Q: Which surface of the bacterial ATP synthase epsilon chain does this 64-residue minibinder cover?

Target: MADRSKLEAQVLTPEGEVFKGELEQLSTRTAVGEVGILARHAPMVARLVPAELRLHVSEGETRRFAQGEGWLEVFANQARVLVAEAIPPDELDAGELRDRVEDAERRLDEAEEGSAAQERARREKQRFETFLEIAEGS

Starting binder: GDVEIEPLDDEGNYRFRFGDIEVTFRINANDNIEITDEDLAKLLANPEAKQAFYDVLDALLAAR

Folding the sequences together gives this model.
Amino acid sequence: MADRSKLEAQVLTPEGEVFKGELEQLSTRTAVGEVGILARHAPMVARLVPAELRLHVSEGETRRFAQGEGWLEVFANQARVLVAEAIPPDELDAGELRDRVEDAERRLDEAEEGSAAQERARREKQRFETFLEIAEGS
Amino acid sequence: GDVEIEPLDDEGNYRFRFGDIEVTFRINANDNIEITDEDLAKLLANPEAKQAFYDVLDALLAAR
Repeated sequence: MADRSKLEAQVLTPEGEVFKGELEQLSTRTAVGEVGILARHAPMVARLVPAELRLHVSEGETRRFAQGEGWLEVFANQARVLVAEAIPPDELDAGELRDRVEDAERRLDEAEEGSAAQERARREKQRFETFLEIAEGS
Repeated sequence: GDVEIEPLDDEGNYRFRFGDIEVTFRINANDNIEITDEDLAKLLANPEAKQAFYDVLDALLAAR
């Protein structure tokens, strides 16, 4: 039975739907800070940066994901999180993430100043560093 | 369709047009996009318009 004090949420990636259900609160991060969404939040769109996505389903039940870049859409008491990836923290491989950070760092160091390659490497380094922090519980 | 973006004022209000779809929105001080339910629904119903809108937003946010 739907509770009008709750928010209906979806988390979608290119590979499919990662979560669908009612929440008390959704929180994540934009470039300027944390954002939290409760029921009947005003409509909005926000650009998401890599961060920990937290879905507060009920008292004592919180779903957590390492979230990639994407968009948050809020409308009609629904929230959609459209992101490149959303991975439970215990599925992250810290060793692989360290390797990816090192690789992104190399590509950033080798990229021409102002190039698209530099921008991509910078974003990938930031994403992998964020995911590594989540994996290690920092 | 044709993508058009027009600033409406110095307060961060814009008009976006994609073909027959026209919406207005505001980019606030926290870089969140304020938009009515009605206008957002127009974009969400049209995948091409939605993608064009997000491309415009990325460009506008990058310029800030």

A: It covers a patch made mostly of strands, where the target's P43, M44, V45, W71 and F75 offer nonpolar surface beside the charged R47 and E73. One binder strand pairs with the target backbone at V45, and two binder helices lie across the patch. All structures and binding outcomes here are computed predictions rather than measurements.

Q: The binder's I35, in a loop, only grazes target P43. What would you expect I35L to do to binding, if anything?

A: Probably strengthen it a great deal, so this becomes the best design so far. Leucine brushes target P43 and V45. Elsewhere, binder L61 gains contact with target R47, while binder D37 loses its hydrogen bond to target A76 and binder L40 leaves target V45. These mixed shifts don't readily explain so large a gain.

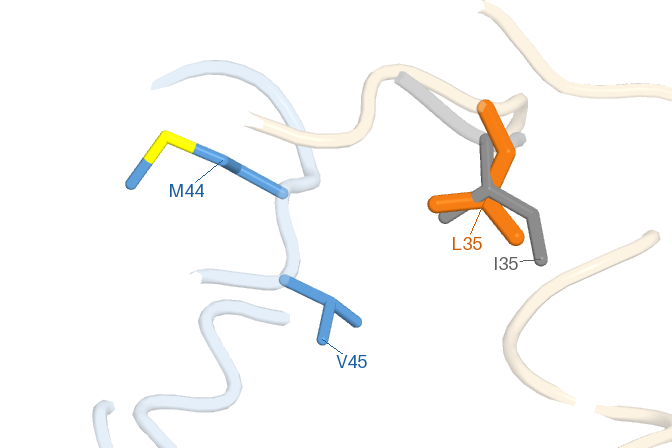
I35L near target M44 and V45, with the old side chain gray, the new one orange and target residues blue. Here and below, any dashes link polar atoms that lie close in one sampled model; the description keeps to bonds found in a majority of the models.

Q: Y54, on the binder's second helix, rests against target V45, W71 and E73 and hydrogen-bonds to E73. Is binding better after Y54N, or not?

A: It is predicted to be far worse. The design has no reliable placement on the target. Asparagine is probably too short and polar to stand in for the ring.

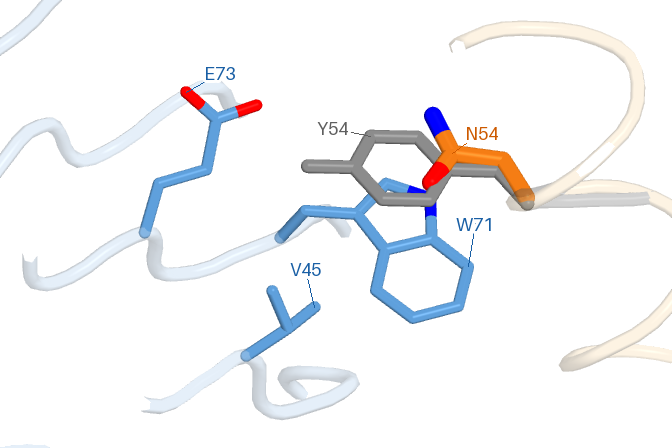
Y54N laid onto the earlier design's pose, with target V45, W71 and E73.

Q: On the same helix, D58 forms a salt bridge with target R47 and touches W71. Is my colleague right that D58W binds more poorly than the best design so far?

A: Yes, much more poorly, according to the prediction. No trustworthy bound arrangement emerges. Tryptophan removes the charge that pairs with R47 and adds bulk, and either could be responsible.

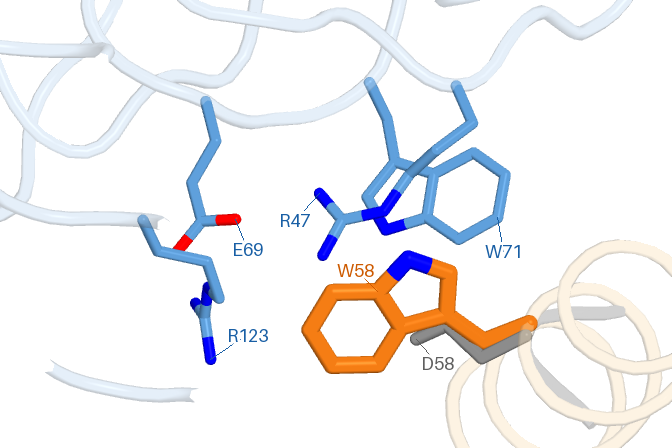
D58W laid onto the earlier design's pose, with target R47, E69, W71 and R123.

Q: L44, on the binder's first helix, lies against target F75. Should I worry that L44I might wreck binding?

A: No, it is predicted to enhance binding, and it is carried forward with I35L. Isoleucine still meets F75. Binder L35 now contacts target M44, and binder D37 and L40 regain their contacts with target A76 and V45. Branching closer to the backbone may let the helix settle more snugly.

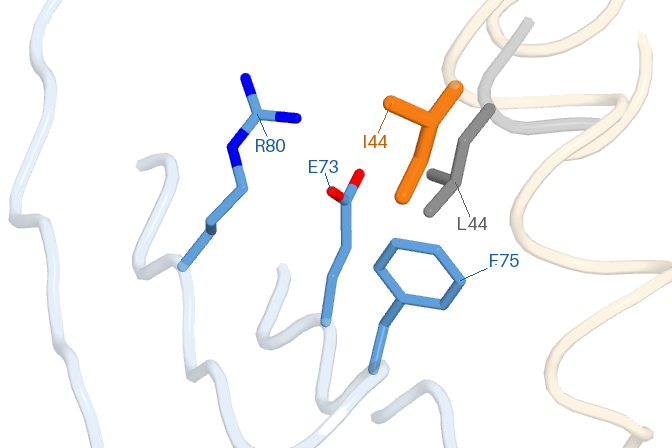
L44I with target E73, F75 and R80.

Q: With I44 in place, binder D58 still meets target R47 and W71. What is your best estimate for D58W in this setting: does it strengthen, weaken or preserve binding?

A: It weakens binding greatly, by this estimate. Again the binder cannot be placed with confidence, which suggests that the change on the first helix does nothing to relieve the need for aspartate here.

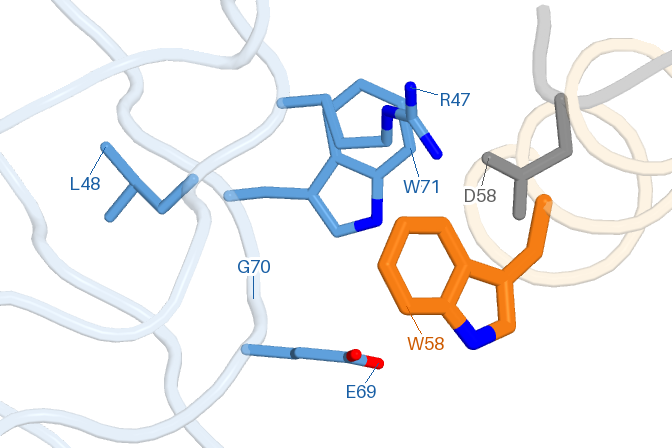
D58W with target R47, E69 and W71.

Q: Binder I44 touches target F75. What effect would you expect from I44W?

A: Probably much weaker binding, so isoleucine stays. Tryptophan reaches target E73, F75, Q78 and R80 and hydrogen-bonds to E73. However, binder D31 loses target V32, and binder D37 loses its bond to target A76. The large ring may nudge the binder out of position, gaining local contacts at the expense of distant ones.

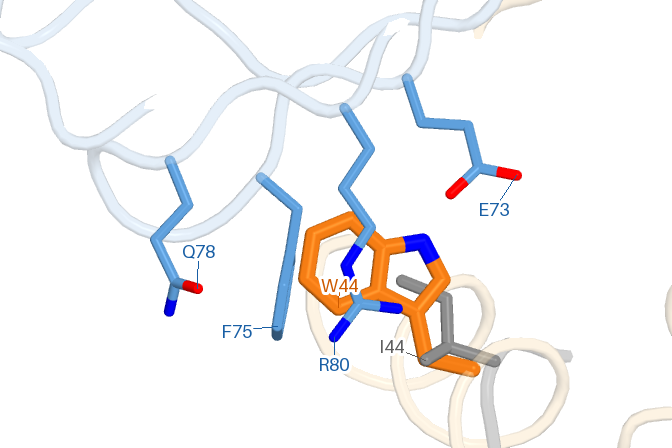
I44W with target E73, F75, Q78 and R80.

Q: Back at binder Y54, which contacts target V45, W71 and E73, does Y54W make binding better, or not?

A: No, the computed binding is far worse, and the binder's position becomes uncertain. Being aromatic is apparently not enough: tryptophan is wider than tyrosine and lacks the hydroxyl suited to bonding with E73.

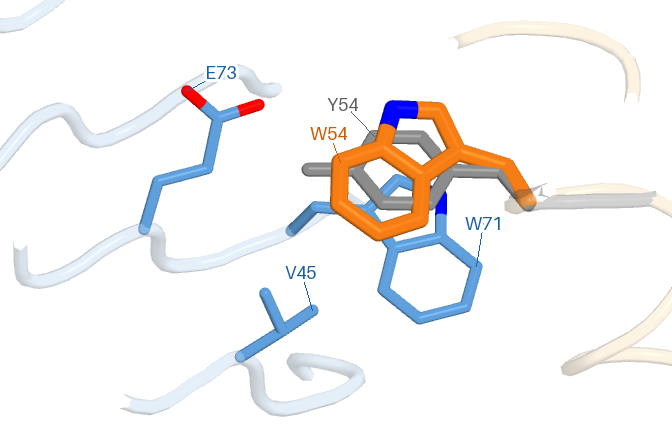
Y54W laid onto the earlier design's pose, with target V45, W71 and E73.

Q: D58I replaces the binder aspartate next to target R47 and W71. Is it true, as my colleague thinks, that it binds less well than the best design so far?

A: Yes, the prediction agrees, by a wide margin. It yields no dependable pose. Since isoleucine is much smaller than tryptophan, the lost salt bridge is a likelier common cause than bulk alone.

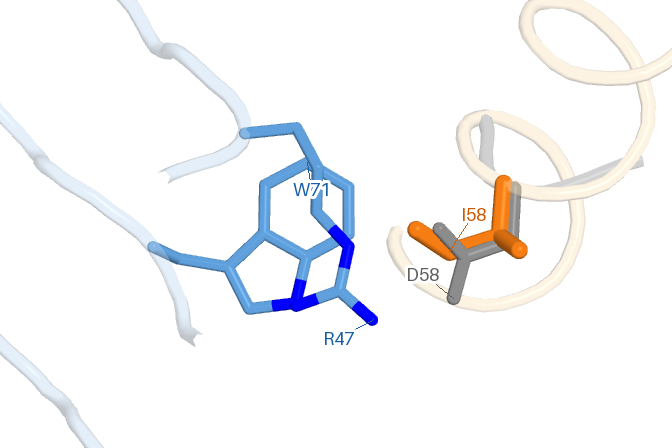
D58I laid onto the earlier design's pose, with target R47 and W71.

Q: A41, on the binder's first helix, hardly reaches target F75. I'm worried A41M might ruin binding. Should I be?

A: No, a large improvement is predicted, and A41M joins I35L and L44I in the best design so far. Methionine sits against F75. Its long, flexible, nonpolar side chain plausibly fills space beside the ring that alanine leaves open.

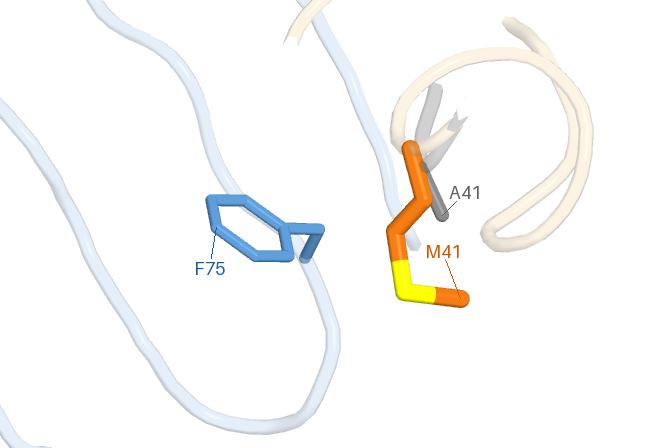
A41M with target F75.

Q: I5, on the binder's first strand, makes no lasting contact with the target. Do you estimate that I5V strengthens, weakens or preserves binding?

A: It roughly preserves it, by this estimate, and is not kept. Valine makes no lasting contact either, so trimming a side chain away from the interface seems to matter little here.

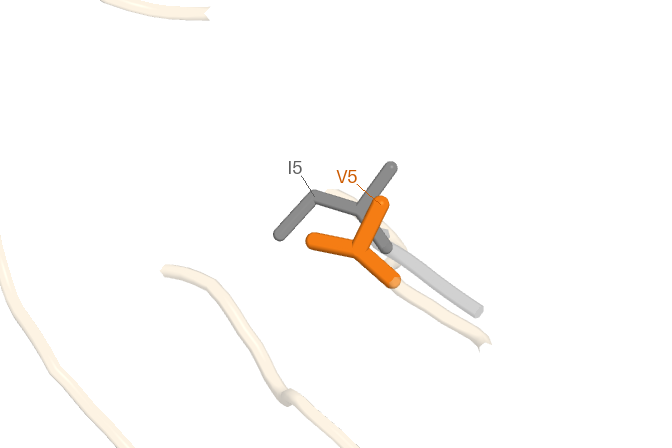
I5V, with no target residue near enough to draw.

Q: K50, on the binder's second helix, lies against target E73 and forms a salt bridge with it, but also sits near the target's positive R80. What do you expect K50H to do?

A: Probably weaken binding, so lysine stays. Histidine hydrogen-bonds to E73, but the salt bridge goes, as does binder D31's contact with target V32. Histidine is mostly neutral, and pairing with E73 appears to be worth more than easing any repulsion from R80.

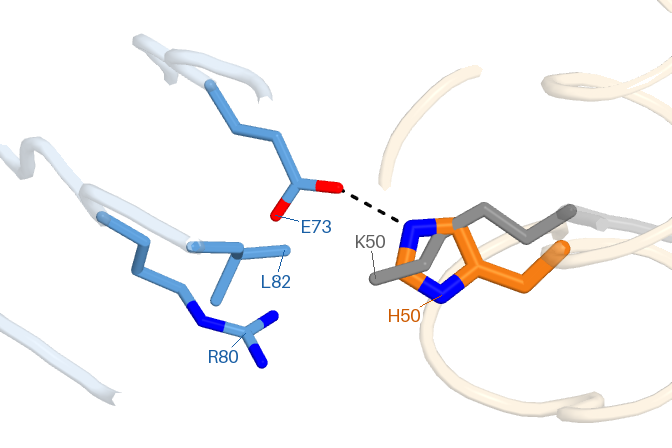
K50H with target E73, R80 and L82.

Q: D37, on the binder's first helix, touches target P43 and hydrogen-bonds to the backbone of A76. Is binding any better after D37E?

A: It is predicted to be about unchanged, so aspartate remains. Glutamate keeps both interactions and also rests against A76. The site seems to accommodate an acid of either length.

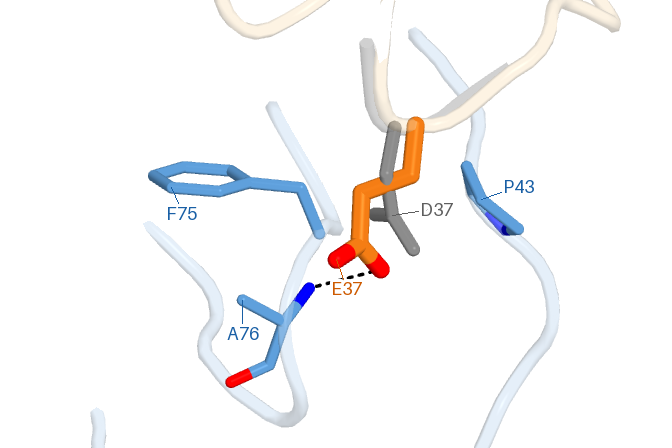
D37E with target P43, F75 and A76.

Q: N32, on the binder's fourth strand, leans on target M44. My colleague thinks N32D binds more poorly than the best design so far. Is that so?

A: Yes, the modelled binding is far poorer. Aspartate still touches M44, while binder K50 loses its packing against target E73. That small change hardly explains the drop, though placing a charge against nonpolar methionine may be costly.

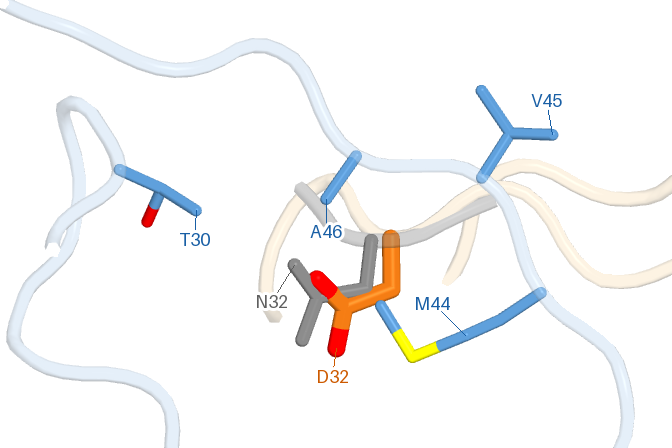
N32D with target T30, M44, V45 and A46.

Q: Binder Y54 spans target V45, W71 and E73. Should I be worried about what Y54H does to binding?

A: Yes, binding is predicted to worsen sharply. Histidine keeps the W71 contact and the hydrogen bond to E73, but no longer packs against V45 or E73. Taken with asparagine and tryptophan, this suggests the site needs tyrosine's particular combination of reach, ring shape and hydroxyl.

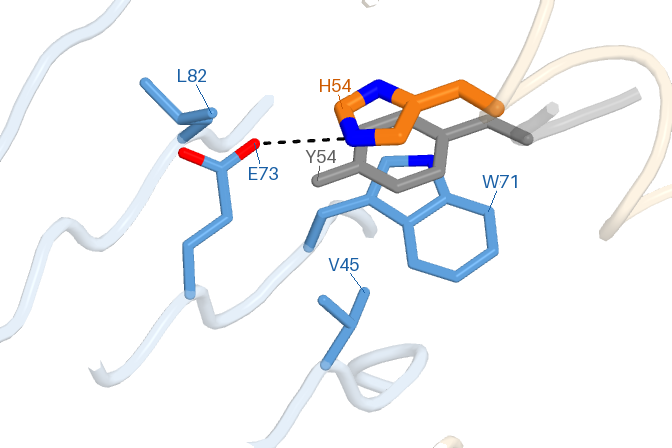
Y54H with target V45, W71, E73 and L82.

Q: D31, on the binder's fourth strand, contacts target V32. By your best estimate, is binding stronger, weaker or preserved with D31N?

A: More or less preserved, by this estimate, and the replacement is not adopted. Asparagine also contacts V32, so the charge here seems unimportant, in contrast to neighbouring binder position 32.

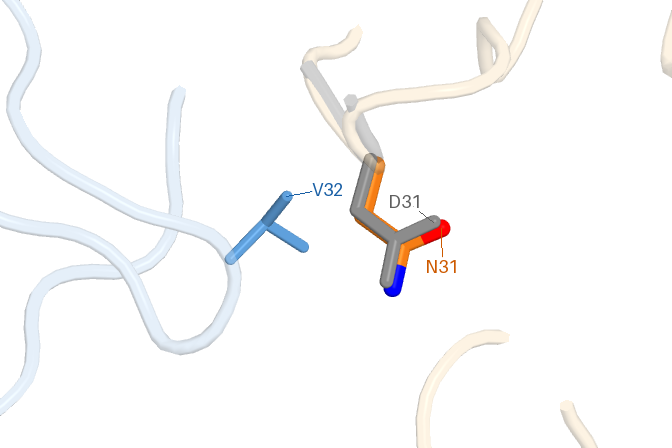
D31N with target V32.

Q: I33, on that same binder strand, rests on target V45, and their backbones share a hydrogen bond. What would you expect of I33N?

A: Probably a severe weakening, so isoleucine stays. No convincing bound structure is found. Asparagine could in principle make the same backbone bond, so the likely loss is the nonpolar, strand-favoring side chain that supports the pairing.

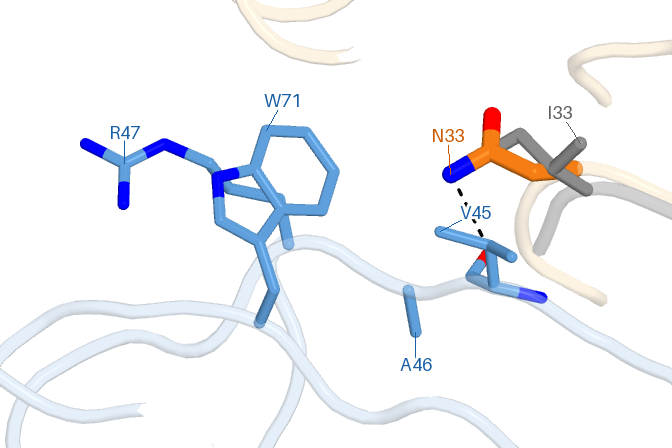
I33N with target V45, A46, R47 and W71.

Q: Which design is best overall, and what does this target want from a binder?

A: The best carries I35L, L44I and A41M. It is predicted to bind far better than the starting design, and its interface is modelled with confidence.

Final binder: GDVEIEPLDDEGNYRFRFGDIEVTFRINANDNIELTDEDLMKLIANPEAKQAFYDVLDALLAAR

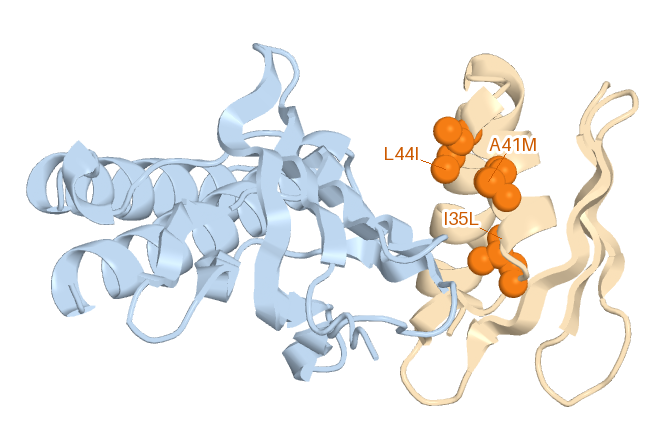
The whole final complex, with the target pale blue, the binder pale orange and the side chains changed by I35L, L44I and A41M as orange spheres.

A: The predictions favor well-fitted nonpolar side chains around target F75: binder L40, a long methionine at 41 and a compact isoleucine at 44, where tryptophan fares badly despite touching more. Along target M44 and V45, they favor neutral asparagine at binder position 32, isoleucine at 33 and leucine at 35.

On the binder's second helix, they favor tyrosine at 54 to span target V45, W71 and E73, positive lysine at 50 to pair with E73, and negative aspartate at 58 to pair with target R47. Binder positions 5, 31 and 37 tolerate the conservative replacements tried. The predictions argue against giving up either salt bridge, replacing binder Y54, putting an acid at binder position 32 or making position 33 polar.